Student: The target is a bacterial methylated-DNA--protein-cysteine methyltransferase, a DNA repair protein, and the binder is a 67-residue minibinder.

Target sequence: MDKFKTHYDSPIGGITMIADGEALLGLWFDGHTEDADDDNAVWTDDLPIFGLAFRWLDEYFAGRKPKVHVPIRLEGTPFREEIWALLREVPYGETVSYGELAHRLESKHADGRKVSARAVGGAVHHNPVGIIVPCHRVIGADGSLTGYAGGLDVKARLLRLEGVLEKPD

Starting binder: DPDAELRKQAARLMRQNFEDATEEERKELLSLLKKASPRVRERVIFLLGGMNNPKARQVLREFAASQ

Predicted complex (target, then binder):
């Protein structure tokens, strides 16, 4: 499978994206994960999936809920894929706790198997498509900003942009 | 290379959400869809169809009518 990469200059930091021509595979703020360092991916801006992703990011960083659809492909363990699917349901400008995500997953399991908030946190941390799959919208039950692959400063800025947190003075 | 040109023009129009697309640009995109390899064409058609955009839908309708 041919992979392509591109870069986007956001107001809160550089972003690297990877896609396969049909779907976005990764989106990371620069300097926060080695997954963005795929040497087999070919640099290009001239890929239609990146056109859609750029539009999505332009709308998002303008302070709007993006309306354009960007196809994504998330591949991981079955547990991780379930959590990422639940993340995609968390609306723009809203948050959910790790425990609430665990509860939602438990209610989907016919066997009643318990899900730990810590295991949820691990899956949330490994989200490969930041922002579009909104792992930054997961917070502690007490409102604390615990854990984010792109760093807590980035998480706070994303939440402020969405109107969840008040802007600093 | 029609494939490279299709990818380039499609990426640009998608980023603009077709907001400033001229009639000439729309006609060029249609021409490139006809000239491109089946694989690149199918990928661009798939992405246009997912845009929920009236201008993108018009391109797809006109392409289908030309088959």
């Amino acid at each position: 499978m041919d992979k392509f990469k591109t870069h986007y200059d956001s107001p809160i930091g550089g972003i690297t994206m990877i896609a396969d021509g049909e779907a976005l595979l990764g989106l990371w703020f620069d300097g926060h994960t080695e997954d963005a360092d795929d040497d087999n991916a070919v640099w290009t801006d001239d890929l239609p999936i990146f056109g859609l992703a750029f539009r999505w990011l332009d709308e998002y960083f303008a302070g709007r809920k993006p309306k354009v659809h960007v196809p994504i492909r998330l591949e991981g363990t079955p547990f991780r894929e379930e959590i990422w699917a639940l993340l995609r349901e968390v609306p723009y400008g809203e948050t959910v706790s790790y425990g609430e995500l665990a509860h939602r997953l438990e209610s989907k399991h016919a066997d009643g198997r318990k899900v730990s908030a810590r295991a949820v946190g691990g899956a949330v941390h490994h989200n490969p498509v930041g922002i579009i799959v909104p792992c930054h919208r997961v917070i502690g039950a007490d409102g604390s900003l615990t854990g984010y692959a792109g760093g807590l400063d980035v998480k706070a800025r994303l939440l402020r942009l969405e109107g969840v947190l008040e802007k600093p003075d | 290379d029609p494939d490279a040109e299709l990818r380039k023009q499609a990426a640009r129009l998608m980023r603009q959400n077709f907001e400033d697309a001229t009639e000439e640009e729309r006609k060029e995109l249609l021409s490139l869809l006809k000239k491109a390899s089946p694989r690149v064409r199918e990928r661009v058609i798939f992405l246009l169809g997912g845009m929920n955009n009236p201008k993108a839908r018009q391109v797809l309708r006109e392409f289908a009518a030309s088959q």

Where is the site?

Tutor: It centers on the target's helical stretch from P48 to D58, bordered by loops carrying E22, D45, D46, H69 and P71. The binder faces it with helices 1 and 3 and the loop after helix 1. All structures and outcomes here are computed, so they are plausible but experimentally untested.

Student: Each variant is made from the running best and compared with it, beginning with the starting binder. Is M14L/M51S predicted to bind more strongly?

Tutor: No, it appears to bind far more weakly. In helix 1, M14 rests on the target's P48, G51 and L52, and in helix 3, M51 also touches L52. The variant has no reliable placement. Lost nonpolar packing may be why, but neither mutation can be blamed alone.

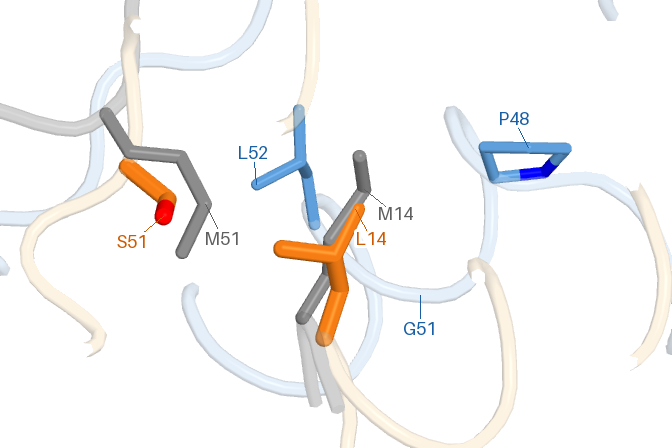
M14L/M51S by the target's P48, G51 and L52, with old side chains gray, new ones orange and target residues blue. In every panel, a dashed line is a polar contact in that particular model; the description keeps to bonds found in a majority of the models.

Student: Briefly: L47F and predicted binding?

Tutor: It improves it, and becomes the running best. The ring keeps the leucine's contacts with the target's P48, I49, L52 and P71 and also reaches E22. The binder's G50 gains a backbone hydrogen bond to the target's H69, while its R15 loses a salt bridge to D58. The gain may reflect this wider adjustment.

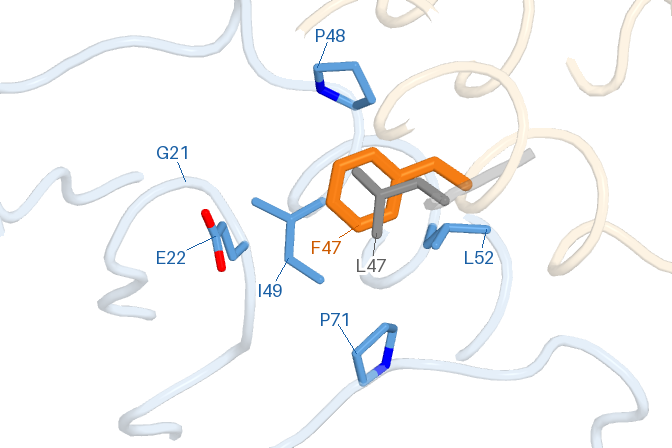
L47F among the target's E22, P48, I49, L52 and P71.

Student: Is M51S alone expected to bind worse?

Tutor: Yes, much worse. The methionine lies against the target's L52 and R55, whereas the short, polar serine makes no lasting contact. The binder's G50 hydrogen bond and F46's contact with the target's P71 also go, suggesting that methionine helps seat helix 3.

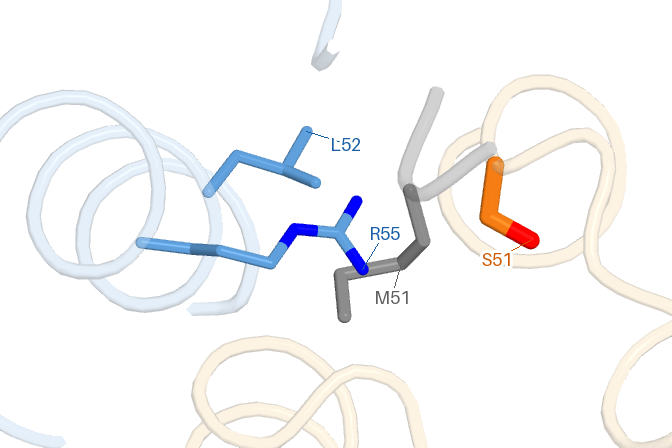
M51S beside the target's L52 and R55.

Student: Does N17L improve predicted binding?

Tutor: No, it makes it much worse. The binder's N17 sits in a loop against the target's R55, and with leucine the complex has no dependable arrangement. A polar amide may suit that charged neighbor, or the loop's shape, better.

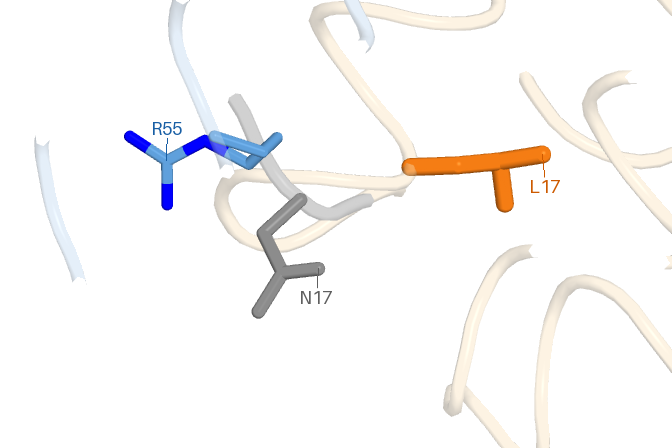
N17L overlaid on the earlier pose, near the target's R55.

Student: Is A11Y predicted to bind more strongly?

Tutor: No, it appears far weaker. Alanine in helix 1 fits against the target's D46, L47 and P48. The tyrosine variant cannot be placed with confidence, probably because the ring needs too much room.

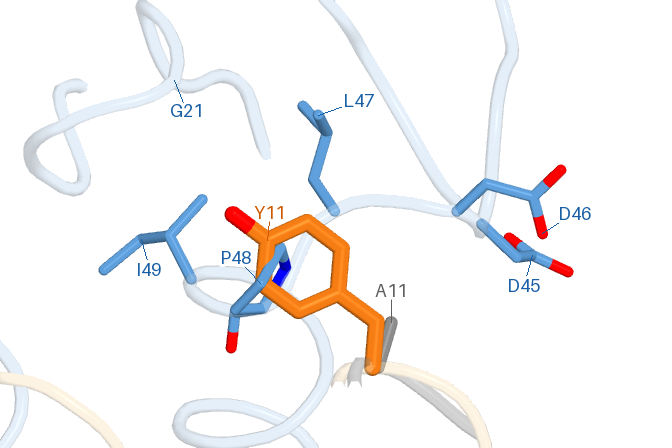
A11Y overlaid on the earlier pose, near the target's D46, L47 and P48.

Student: What does R26Y do to modelled binding?

Tutor: It improves it, so Y26 joins F47 in the running best. Neither arginine nor tyrosine at this helix 2 position touches the target consistently, so the contacts don't explain the gain.

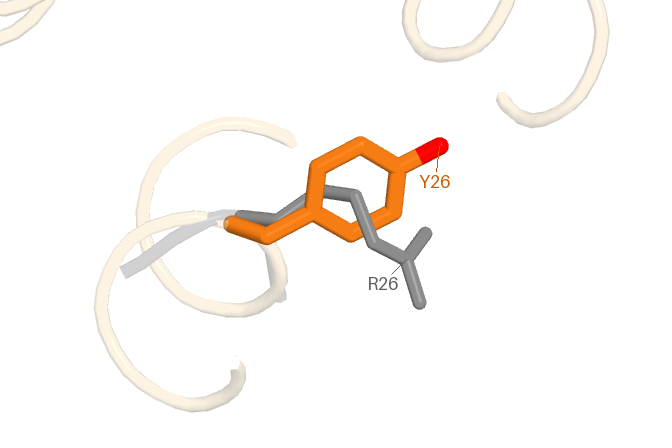
R26Y, with no target residue close enough to draw.

Student: Is K8Y/R15E expected to bind worse?

Tutor: Yes, far worse. In helix 1, K8 leans on the target's D46, while R15 now forms a salt bridge with D45 and lies on F54. No trustworthy pose emerges for the variant. Removing two positive charges and adding a negative one plausibly clashes with this acidic edge, though the mutations' shares are unknown.

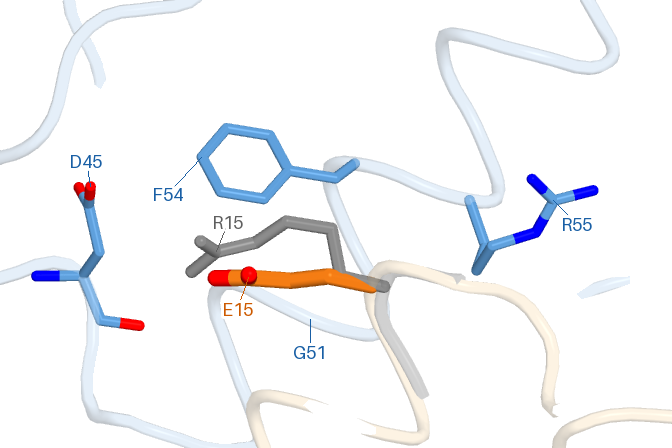
R15E overlaid on the earlier pose, near the target's D45, G51, F54 and R55.

Student: Does R15K improve predicted binding?

Tutor: No, it makes it much worse, and the placement is again uncertain. Lysine keeps the charge, so charge alone seems insufficient. Arginine's longer reach and flat guanidinium group may let it engage the target's D45 and F54 together.

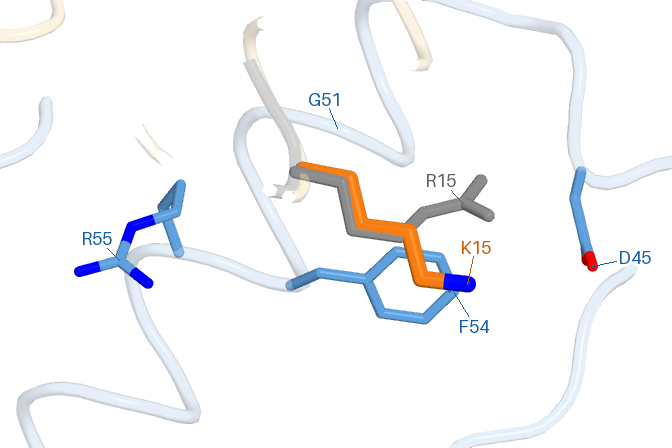
R15K overlaid on the earlier pose, near the target's D45, G51, F54 and R55.

Student: With Y26 present, is N17L predicted to bind more strongly?

Tutor: No, it appears far weaker here too. Replacing the asparagine that meets the target's R55 again leaves no convincing pose, which supports a preference for asparagine over leucine in this loop.

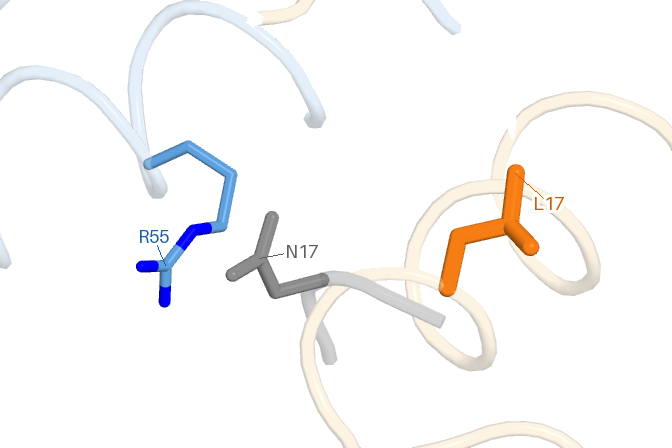
N17L overlaid on the earlier pose, beside the target's R55.

Student: Briefly: M14Y and predicted binding?

Tutor: It impairs it greatly. Tyrosine touches the same target residues as methionine: P48, G51 and L52. The binder's R15 gains a salt bridge to D58, but its A11 loses the target's L47 and its M51 loses R55. Perhaps the rigid ring displaces neighbors where flexible methionine adapts.

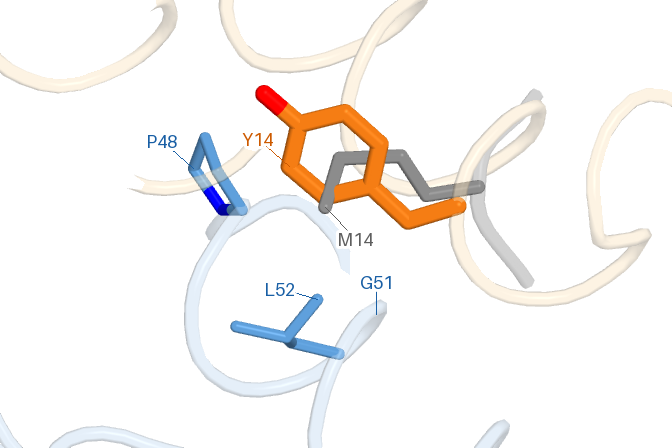
M14Y against the target's P48, G51 and L52.

Student: Is A11I expected to bind worse?

Tutor: Yes, much worse, with no reliable docking position. Like tyrosine, branched isoleucine probably crowds the target's D46, L47 and P48, where alanine lets the helix lie close.

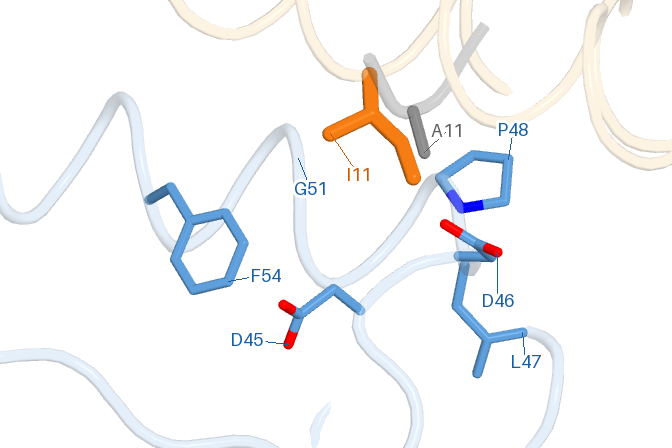
A11I overlaid on the earlier pose, near the target's D46, L47 and P48.

Student: Does R43T/F46Y improve predicted binding?

Tutor: Yes, and both helix 3 mutations enter the running best. R43 has a salt bridge with the target's E22, whereas threonine only grazes G21 and E22. Y46 keeps the ring's contact with the target's P71, and its hydroxyl allows a hydrogen bond to H69. Neither mutation can take the credit alone.

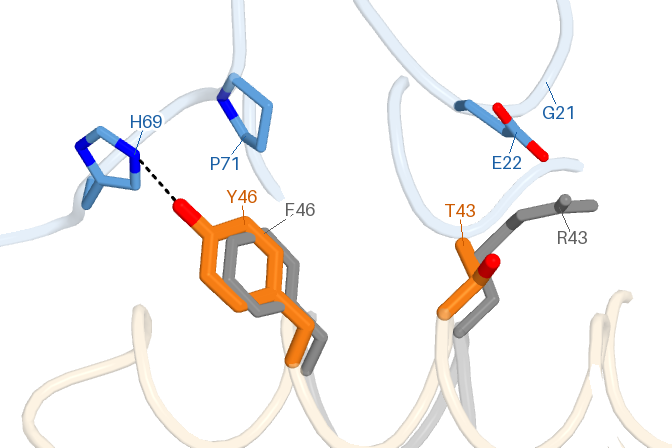
R43T/F46Y by the target's G21, E22, H69 and P71.

Student: On this background, is M51S predicted to bind more strongly?

Tutor: No, it appears weaker, though the drop is smaller than before. Serine gives up methionine's contact with the target's L52. The binder's R7 and A10 also leave the target's P48, and new polar contacts with R55 apparently don't compensate.

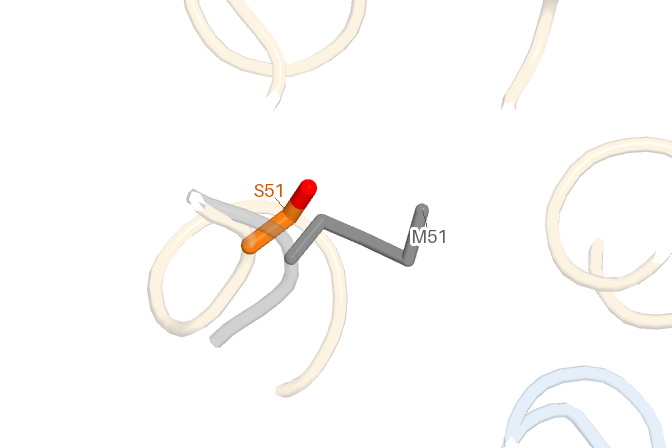
M51S with the old binder overlaid on the new pose, and no target residue close enough to draw.

Student: What does Y46V do to modelled binding?

Tutor: It has no real effect, so Y46 stays. Valine loses both the hydrogen bond to the target's H69 and the packing on P71, which suggests that neither is essential here.

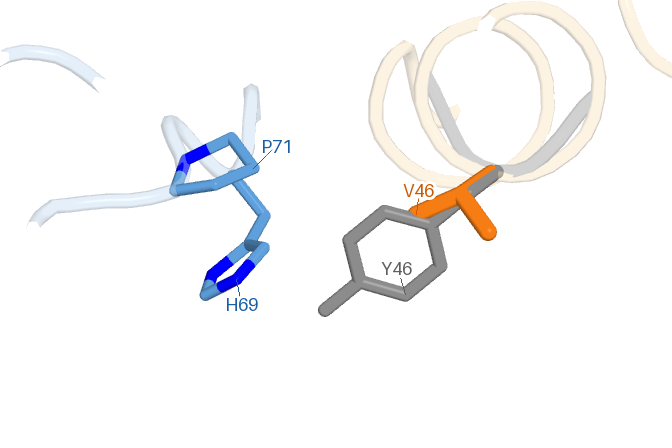
Y46V near the target's H69 and P71.

Student: Is the reversal F47L expected to bind worse?

Tutor: No, better, and it becomes the running best. Leucine keeps the target's P48, I49, L52 and P71 but lets go of E22, while the binder's R15 gains contact with G51. Since the opposite swap helped earlier, the preferred size seems to depend on the rest of the binder, which now carries Y26, T43 and Y46.

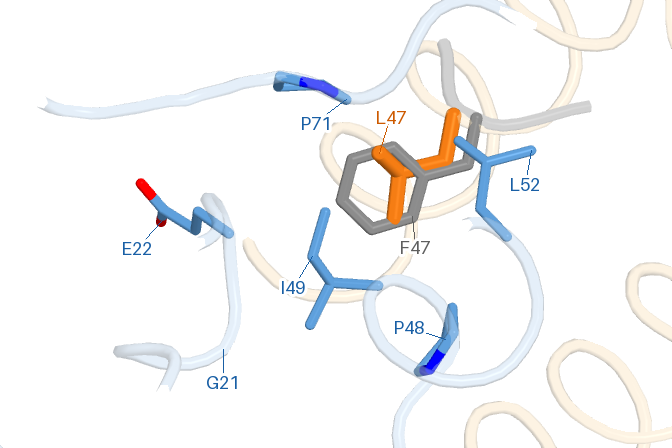
F47L among the target's E22, P48, I49, L52 and P71.

Student: Does R39Q improve predicted binding?

Tutor: No, it's roughly neutral, and R39 stays. This helix 3 arginine forms a salt bridge with the target's E22, which glutamine only brushes. The bridge seems to contribute little.

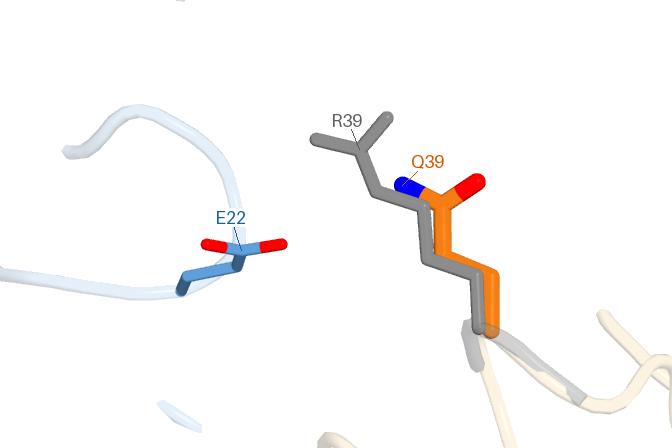
R39Q beside the target's E22.

Student: Is R7V predicted to bind more strongly?

Tutor: No, it appears comparable and isn't kept. In helix 1, arginine touches the target's P48, while valine touches the target's L47. The binder's M51 regains L52 and R55 as its R15 loses G51 and D58, so the changes may offset one another.

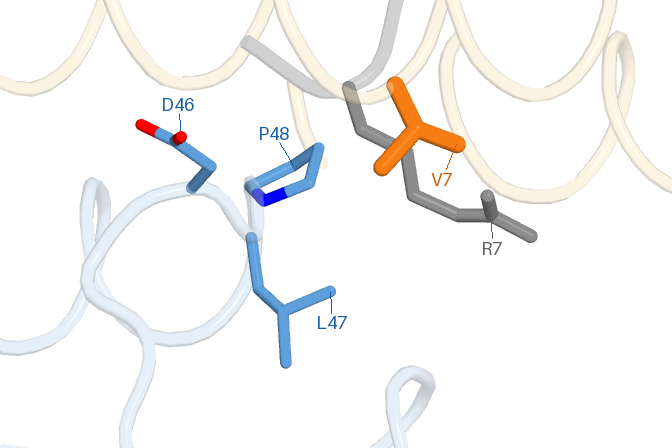
R7V near the target's D46, L47 and P48.

Student: Briefly: T43V and predicted binding?

Tutor: Essentially no effect, so T43 remains. The two side chains are similar in shape and both rest on the target's E22, suggesting that threonine's hydroxyl matters little.

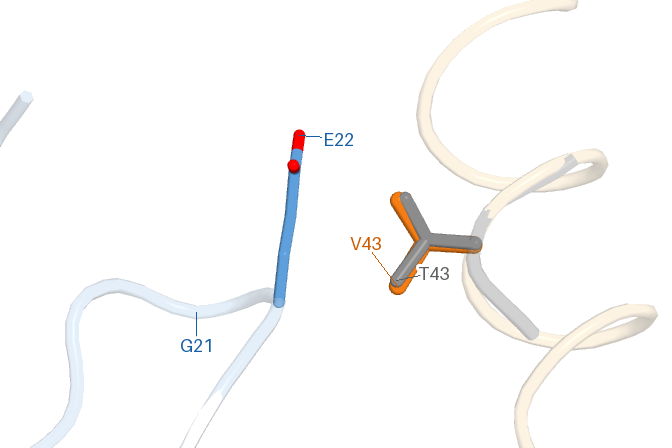
T43V by the target's G21 and E22.

Student: Is R39E expected to bind worse?

Tutor: No, about equally, and the running best is unchanged. A salt bridge with the target's E22 becomes two negative charges close together. Together with R39Q, this suggests that charge matters little here, perhaps because water screens it.

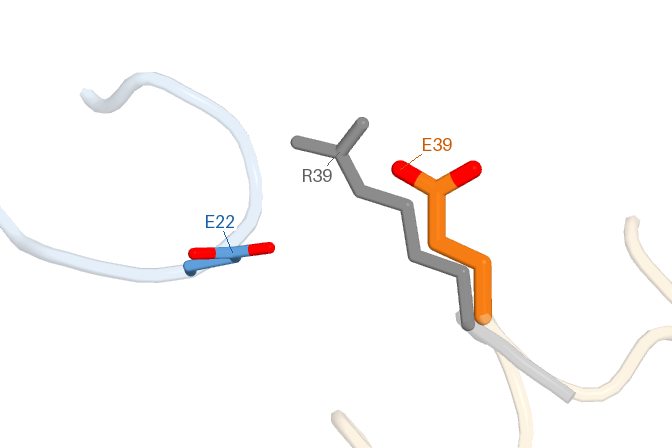
R39E beside the target's E22.

Student: Which design is best overall?

Tutor: The one carrying R26Y/R43T/F46Y, with leucine restored at 47. It has a confidently modelled interface and is predicted to bind far better than the starting binder.

Its sequence is: DPDAELRKQAARLMRQNFEDATEEEYKELLSLLKKASPRVRETVIYLLGGMNNPKARQVLREFAASQ

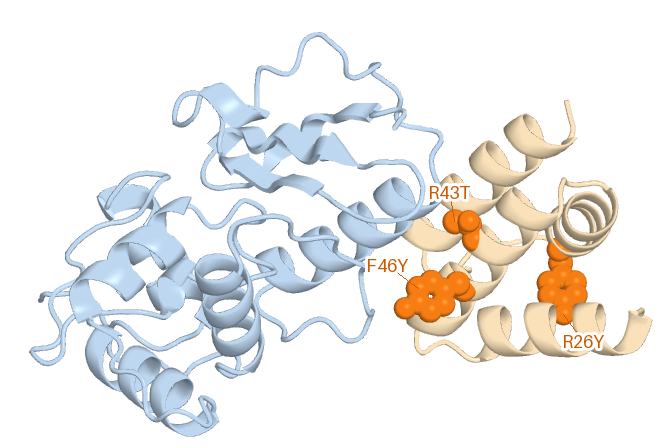
The whole final complex, with the target pale blue, the binder pale orange and side chains that differ from the start as orange spheres.

Student: What does this target want from a binder?

Tutor: The predictions favor nonpolar cover for the target's P48, I49, L52 and P71, supplied by leucine or phenylalanine at binder position 47, depending on context. Along helix 1 they favor a small alanine at 11, a flexible methionine at 14, and arginine at 15 to lie on the target's F54 and reach a nearby aspartate. The binder's loop does best with asparagine at 17, against the target's R55. Methionine is preferred to serine at 51, although it has no steady target contact in the final model.

Binder positions 7, 39 and 46 look more tolerant, and 43 accepts threonine or valine. Tyrosine is favored at 26 for reasons the contacts don't reveal. The predictions argue against bulk at 11, tyrosine at 14, leucine at 17, serine at 51, and replacing R15, even with another positive residue.